User: The target is mycothiol-dependent maleylpyruvate isomerase metal-binding domain-containing protein.

Target sequence: MTSGSPGGTEGLAPEAHAPGGVRPCGVTADRYRSLAAAFTAKLEGVGADEWGDPTPCTDWSVRDLVGHVVAMHEVHLFQVDRRPLARPGVDRDPLGAFAVIRDQVQADLDDRGRAEEMYTGRFGRWTFAEGIDRSICTELVVHGWDLARATGQDDRIDPVEIQQVWATLRIIGHDVVRGMMAGPEVEVGPDADEQARLLAYLGRR

Starting binder: GFGMTEEEARTSRRRLQEFDIDSLKRLIEVLKDSIAENTDMAENSKSAQIRENAREIAELFKKKLQIAKEVLAEKEEAAA

Computed backbone of the complex, before any changes:
């Protein structure tokens, strides 16, 4: 398995415009629940002195990274004209801020009508659930690793989730990943596992 | 998929009328940022498909921004 098959995953034909490959919204709701619980556990493991520490994302502290994750959840709600519930400020209570938006998004995924509402986004027309599955779940996997690395916690990624992130990266396309989501690829050794290859493709290490 | 239909605009306006003033101001800021990002992509992305999609999204969000501003103005007038 090679990391970064960018020539083979042409950004010219993102899967976002094709039917098929769409995950049932109940499966997305279960996936999100698991990833959000894992992210919550990582937040609970941040030491009191670690919120200001740097992360693998250049210029982001641990608190900044959590603020980004919360903000991206809110963007997805706004795309379907739903108001984010009132929450604590990330500066004061990052766990509480994430918990409120997590619970709201989970509830919307658990409601079939809300989960299946369509919006028009950068990559085409997606349901709310598809946006969460492709965008937010990828954020939780990758930034969950950034958080774990920054705070000395278990940074192993479930191999199934590594596969899912690759699937999303193929839909988004190489040009967008390089231009908007990650810095240049980094080299990996000949013995790198699949996690190291994915993270190196995303400019990590 | 060329922007927002009149029915979609009416639905969006109705939903945004349920927002409080602070939520509308936050939405307006998100929309402005999204418009700026998509405008930049429409000019600078190396992918023709992304440039085309970004232009369409920027136009859609400009229409939603106008709706959000109108609803906010109505709420601020009612609160005065």
């Amino acid at each position: 398995m090679t990391s970064g098959s960018p020539g083979g995953t042409e950004g010219l034909a993102p899967e976002a415009h094709a039917p098929g490959g769409v995950r049932p919204c109940g499966v997305t709701a279960d996936r999100y629940r698991s990833l959000a619980a894992a992210f919550t556990a990582k937040l609970e493991g941040v030491g009191a002195d670690e919120w200001g520490d740097p992360t693998p994302c250049t210029d982001w502290s641990v608190r900044d990274l959590v603020g980004h994750v919360v903000a991206m959840h809110e963007v997805h709600l706004f795309q379907v004209d739903r108001r984010p519930l009132a929450r604590p400020g990330v500066d004061r209570d990052p766990l509480g801020a994430f918990a409120v938006i997590r619970d709201q998004v989970q509830a919307d995924l658990d409601d079939r009508g809300r989960a299946e509402e369509m919006y028009t986004g950068r990559f085409g027309r997606w349901t709310f659930a598809e946006g969460i599955d492709r965008s937010i779940c990828t954020e939780l996997v990758v930034h969950g690793w950034d958080l774990a690395r920054a705070t000395g916690q278990d940074d192993r990624i479930d191999p199934v989730e590594i596969q899912q992130v690759w699937a999303t990266l193929r839909i988004i396309g190489h040009d967008v990943v390089r231009g908007m989501m990650a810095g240049p690829e980094v080299e990996v050794g000949p013995d790198a596992d699949e996690q190291a290859r994915l993270l190196a493709y995303l400019g990590r290490r | 998929g060329f922007g927002m239909t009149e029915e979609e605009a009416r639905t969006s306006r109705r939903r945004l009328q349920e927002f409080d003033i602070d939520s509308l101001k936050r939405l307006i800021e998100v929309l402005k940022d999204s418009i700026a990002e998509n405008t930049d992509m429409a000019e600078n992305s190396k992918s023709a498909q992304i440039r085309e999609n970004a232009r369409e999204i920027a136009e859609l969000f400009k229409k939603k921004l106008q709706i959000a501003k109108e609803v906010l103005a109505e709420k601020e007038e009612a609160a005065a």

The structures and binding outcomes here are computed predictions, not measurements.

Does mutating the binder's Arg26 to Gln impair binding?

Expert: Yes, predicted binding is severely impaired. Arg26, on helix 2, forms a salt bridge with target Glu74 and lies against Phe78, though near the like-charged Arg87. Gln instead touches and hydrogen-bonds to target Arg83, and the binder docks differently, suggesting that this position helps set its orientation. The starting binder remains the parent, the best design so far.

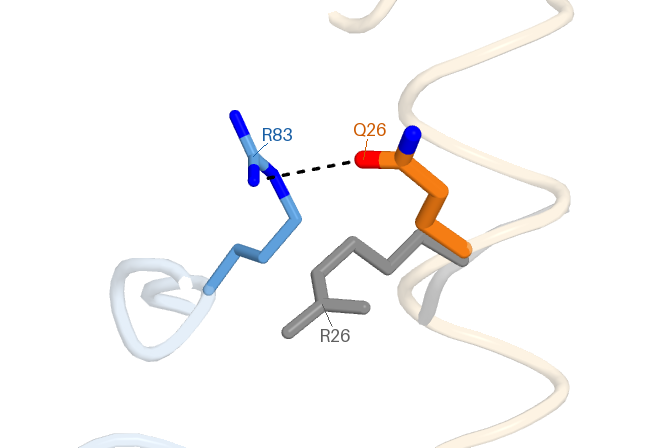
Arg26 to Gln near target Arg83, with the old binder laid onto the new pose, the old side chain gray, the new one orange and target residues blue. These views use one predicted model apiece and draw its polar contacts as dashes; the text counts only contacts that most of the models share.

User: Were the binder to carry Ser12 to Thr, how would it fare relative to the parent?

Expert: Likely on par. Ser12, on helix 1, hydrogen-bonds to target Asp81, which Thr only grazes. Elsewhere, binder Asn53 meets target Arg122, while binder Leu60 leaves target Thr120. That hydrogen bond appears dispensable, and the parent keeps Ser12.

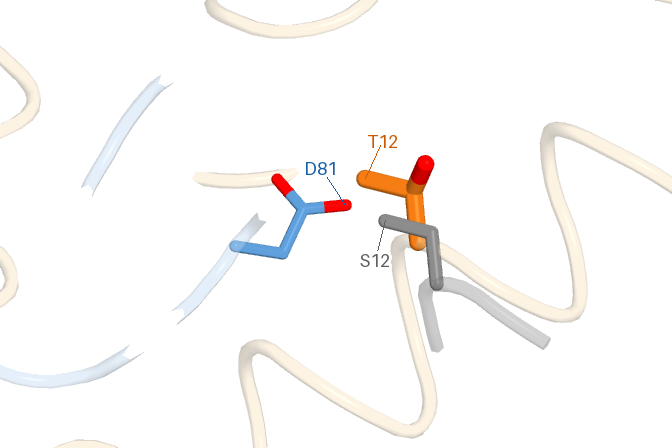
Ser12 to Thr beside target Asp81.

User: Assuming the Leu16 to Glu design were built, would it beat the parent?

Expert: Probably not; it is predicted to fall short. Leu16, on helix 1, rests against target Asp81, whereas Glu finds no lasting contact. Binder Ser12 and Phe19 also lose Asp81, and binder Arg15 loses its hydrogen bond to target Val80. Repulsion between the two carboxylates may loosen this patch. Leu16 stays.

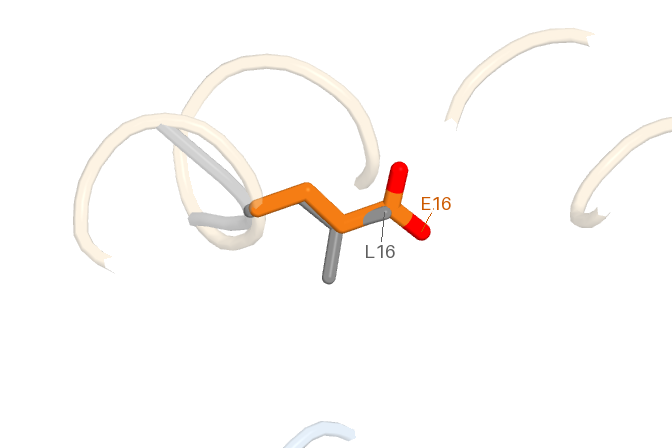
Leu16 to Glu, with the old binder laid onto the new pose and no target residue near enough to draw.

User: Does Arg26 to Leu impair binding?

Expert: Yes, predicted binding is much worse. Arginine's contacts with target Glu74 and Phe78 give way to a complex that cannot be modelled reliably. A branched, purely hydrophobic side chain may suit these charged surroundings poorly. Arg26 stays.

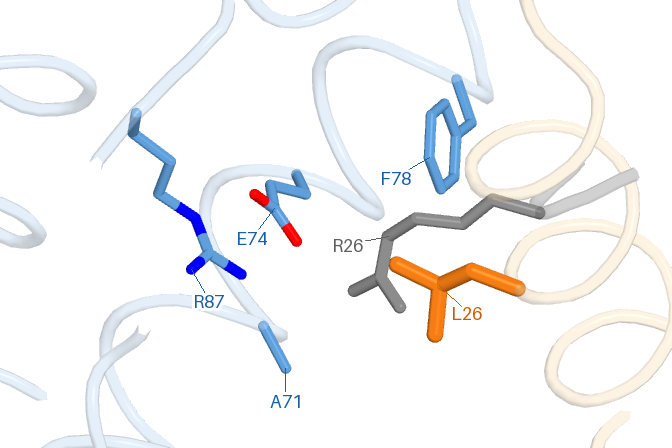
Arg26 to Leu among target Ala71, Glu74, Phe78 and Arg87.

User: How would a binder carrying Ile50 to Thr fare against the parent?

Expert: Likely far better. Ile50, on helix 3, sits against target Val176, while Thr only brushes Val176 and Asp175. Binder Phe2 gains contact with target Thr120 and Gly124, binder Phe61 replaces Ile57 against target Gly121, and binder Met41 leaves target Arg122. A smaller, polar residue may let the binder settle differently, though the local contacts don't explain so large a gain. This design becomes the parent.

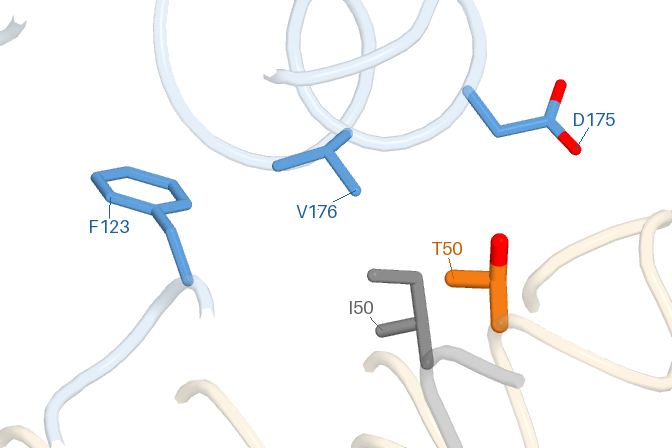
Ile50 to Thr near target Phe123, Asp175 and Val176.

User: If the Arg15 to Leu design were built, would it beat this parent?

Expert: Probably not; it is expected to fall far short. Arg15, on helix 1, hydrogen-bonds to the target's Val80 backbone, touches Asp81 and forms a salt bridge with Glu117. Leu merely leans on target Asp81 and Arg83. The binder shifts, gaining some packing but losing other contacts, including its Glu8 salt bridge to target Arg125. Arginine's polar tip probably holds helix 1 in place, and Arg15 stays.

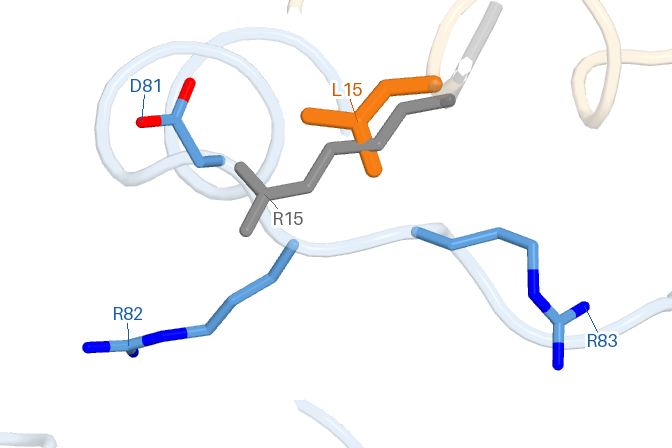
Arg15 to Leu near target Asp81, Arg82 and Arg83, with the old binder laid onto the new pose.

User: Does Ser23 to Thr impair binding?

Expert: No, it improves predicted binding. On helix 2, Ser23 touches target Arg83, whereas Thr contacts target Phe78. Its extra methyl group plausibly suits that aromatic ring, which binder Phe19, Leu27 and Val30 already meet. Thr23 joins Thr50 in the parent.

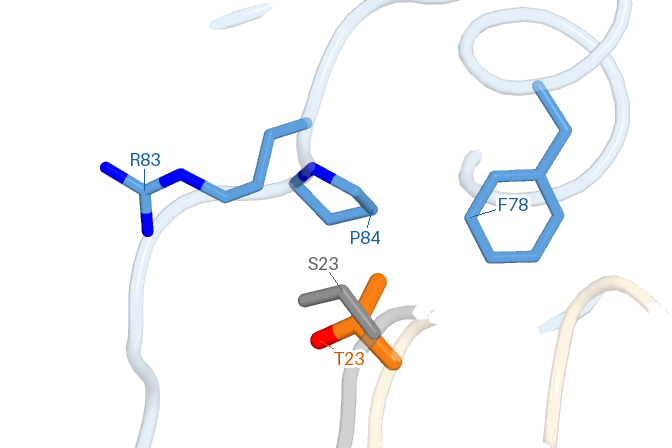
Ser23 to Thr with target Phe78, Arg83 and Pro84.

User: Were the binder to carry Lys64 to Trp, how would it compare?

Expert: Likely far worse than the parent. Lys64, on helix 3, forms a salt bridge with target Asp81, and with Trp no dependable bound arrangement emerges. Lost charge, added bulk or both could be responsible. Lys64 is retained.

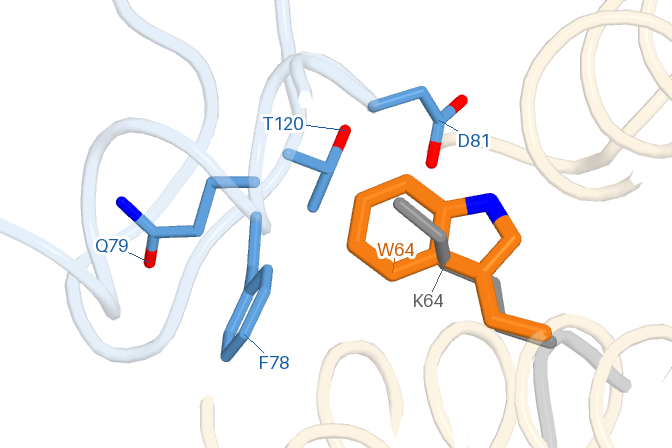
Lys64 to Trp laid onto the parent's pose, near target Phe78, Gln79, Asp81 and Thr120.

User: Assuming Leu27 to Asn were built, would it outdo the parent?

Expert: Probably not; they are predicted to be even. Both side chains reach target Phe78 from helix 2, so this contact apparently tolerates a polar residue. Binder Ile57 loses target Arg122, and binder Arg15 nears the like-charged target Arg82. Leu27 stays.

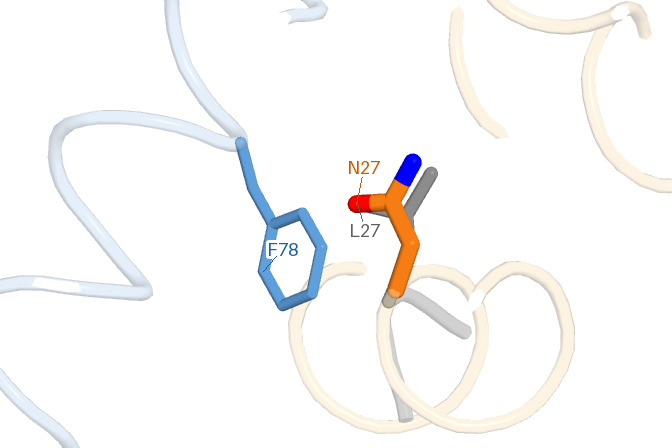
Leu27 to Asn beside target Phe78.

User: Does Arg26 to Glu weaken binding?

Expert: Yes, the predicted loss is large. The parent's Arg26 pairs with target Glu74, while the mutant cannot be placed on the target with any certainty. Reversing the charge would put two acids together, which probably repel. The parent is unchanged.

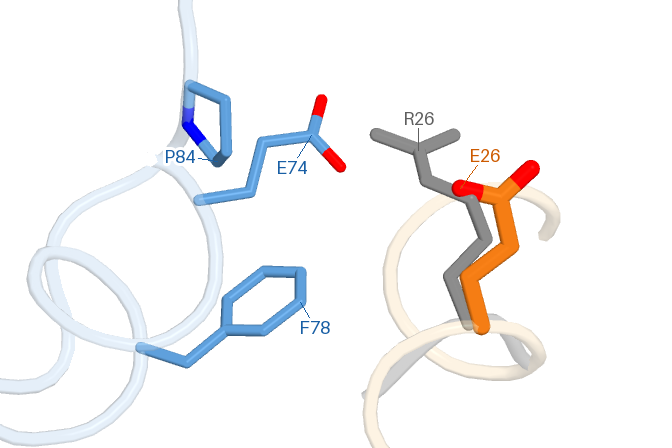
Arg26 to Glu laid onto the parent's pose, near target Glu74, Phe78 and Pro84.

User: With Asn38 to Gln, how would the binder fare?

Expert: Likely better than the parent. Asn38, on helix 2, hardly reaches target Arg122 and Met180. Gln hydrogen-bonds to the Arg122 backbone, although binder Ile57 loses contact with that residue. The extra methylene seems to bring the amide within range. Gln38 is carried forward with Thr23 and Thr50.

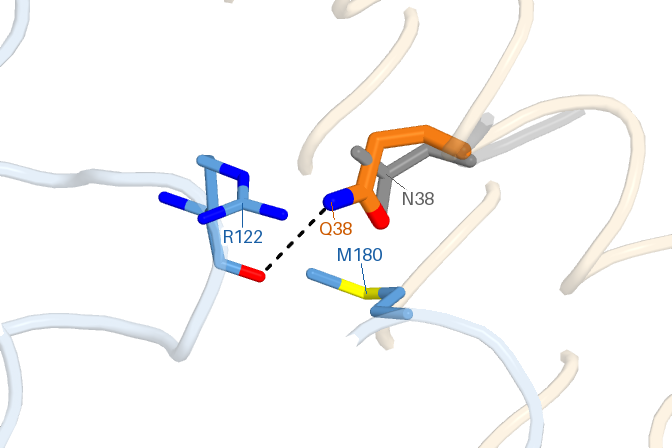
Asn38 to Gln near target Arg122 and Met180.

User: Would an Arg26 to His design, if built, beat that parent?

Expert: Probably not; their predicted binding is about equal. His stays against target Phe78, giving up both the Glu74 salt bridge and the proximity to positive Arg87. Binder Phe61 also gains contact with target Arg122. The salt bridge therefore looks optional in this parent. Arg and His both offer a flat, nitrogen-rich group to the aromatic ring, which may set them apart from Gln, Leu and Glu. Arg26 remains.

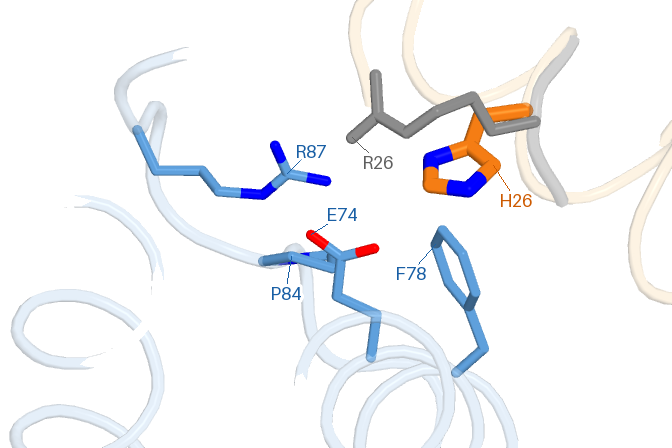
Arg26 to His among target Glu74, Phe78, Pro84 and Arg87.

User: Does Lys64 to Arg impair binding?

Expert: No; predicted binding is left intact. Arg preserves the salt bridge to target Asp81 and adds a hydrogen bond to the target's Phe78 backbone, while binder Arg15 approaches the positive target Arg82. Set beside the Trp result, this suggests that a flexible, positive side chain is what counts. With no clear gain, Lys64 stays.

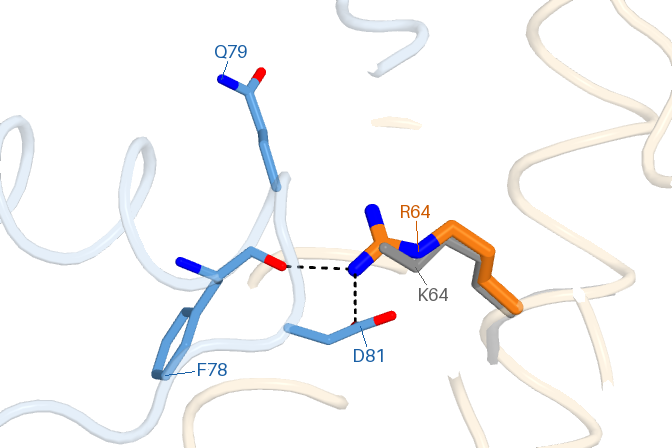
Lys64 to Arg with target Phe78, Gln79 and Asp81.

User: Were the binder to carry Leu60 to Ile, how would it do?

Expert: Likely level with the parent. Either residue rests on target Thr120 from helix 3, so the position of the branch seems to matter little. Leu60 is kept.

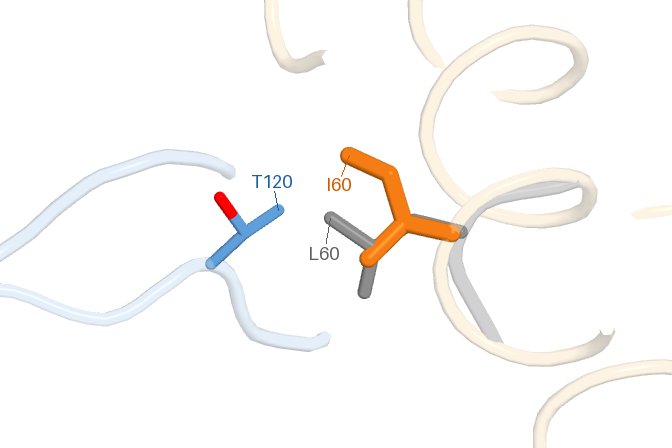
Leu60 to Ile beside target Thr120.

User: Assuming Arg15 to Lys were built, would it bind better than the parent?

Expert: Probably not; they are expected to be even. Lys reproduces arginine's contacts with the target: the Val80 backbone hydrogen bond, the Asp81 packing and the Glu117 salt bridge. Unlike Leu, it offers reach and a positive tip, which appear sufficient. Arg15 stays.

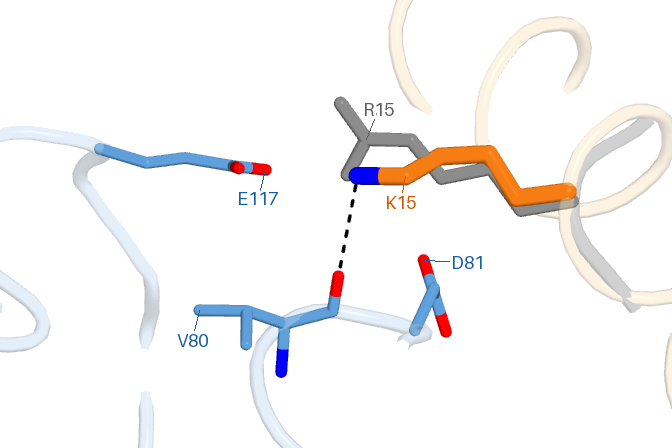
Arg15 to Lys with target Val80, Asp81 and Glu117.

User: Which design is best overall, and what does this target want from a binder?

Expert: The best combines Ser23 to Thr, Asn38 to Gln and Ile50 to Thr. It is predicted to bind far better than the starting binder, with a confidently modelled interface.

Final sequence: GFGMTEEEARTSRRRLQEFDIDTLKRLIEVLKDSIAEQTDMAENSKSAQTRENAREIAELFKKKLQIAKEVLAEKEEAAA

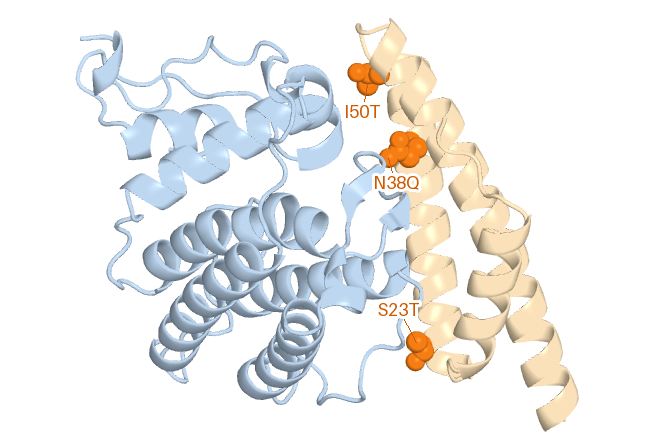
The whole final complex, with the target pale blue, the binder pale orange and the side chains that differ from the start as orange spheres.

The predictions favor long, positive side chains, Arg or Lys, at binder positions 15 and 64, facing target Glu117 and Asp81 respectively. They also favor surrounding target Phe78, here with binder Phe19, Thr23, Arg26, Leu27 and Val30. Position 23 does better with Thr than Ser, and position 26 accepts Arg or His.

Further along the binder, they favor Gln38, which reaches the target's Arg122 backbone, and the small, polar Thr50 near target Asp175 and Val176. Binder positions 12, 27 and 60 tolerate Thr, Asn and Ile respectively, without benefit.

The binder changes that the predictions argue against are Leu at 15, Trp at 64, Gln, Leu or Glu at 26, and acidic Glu at 16 beside target Asp81.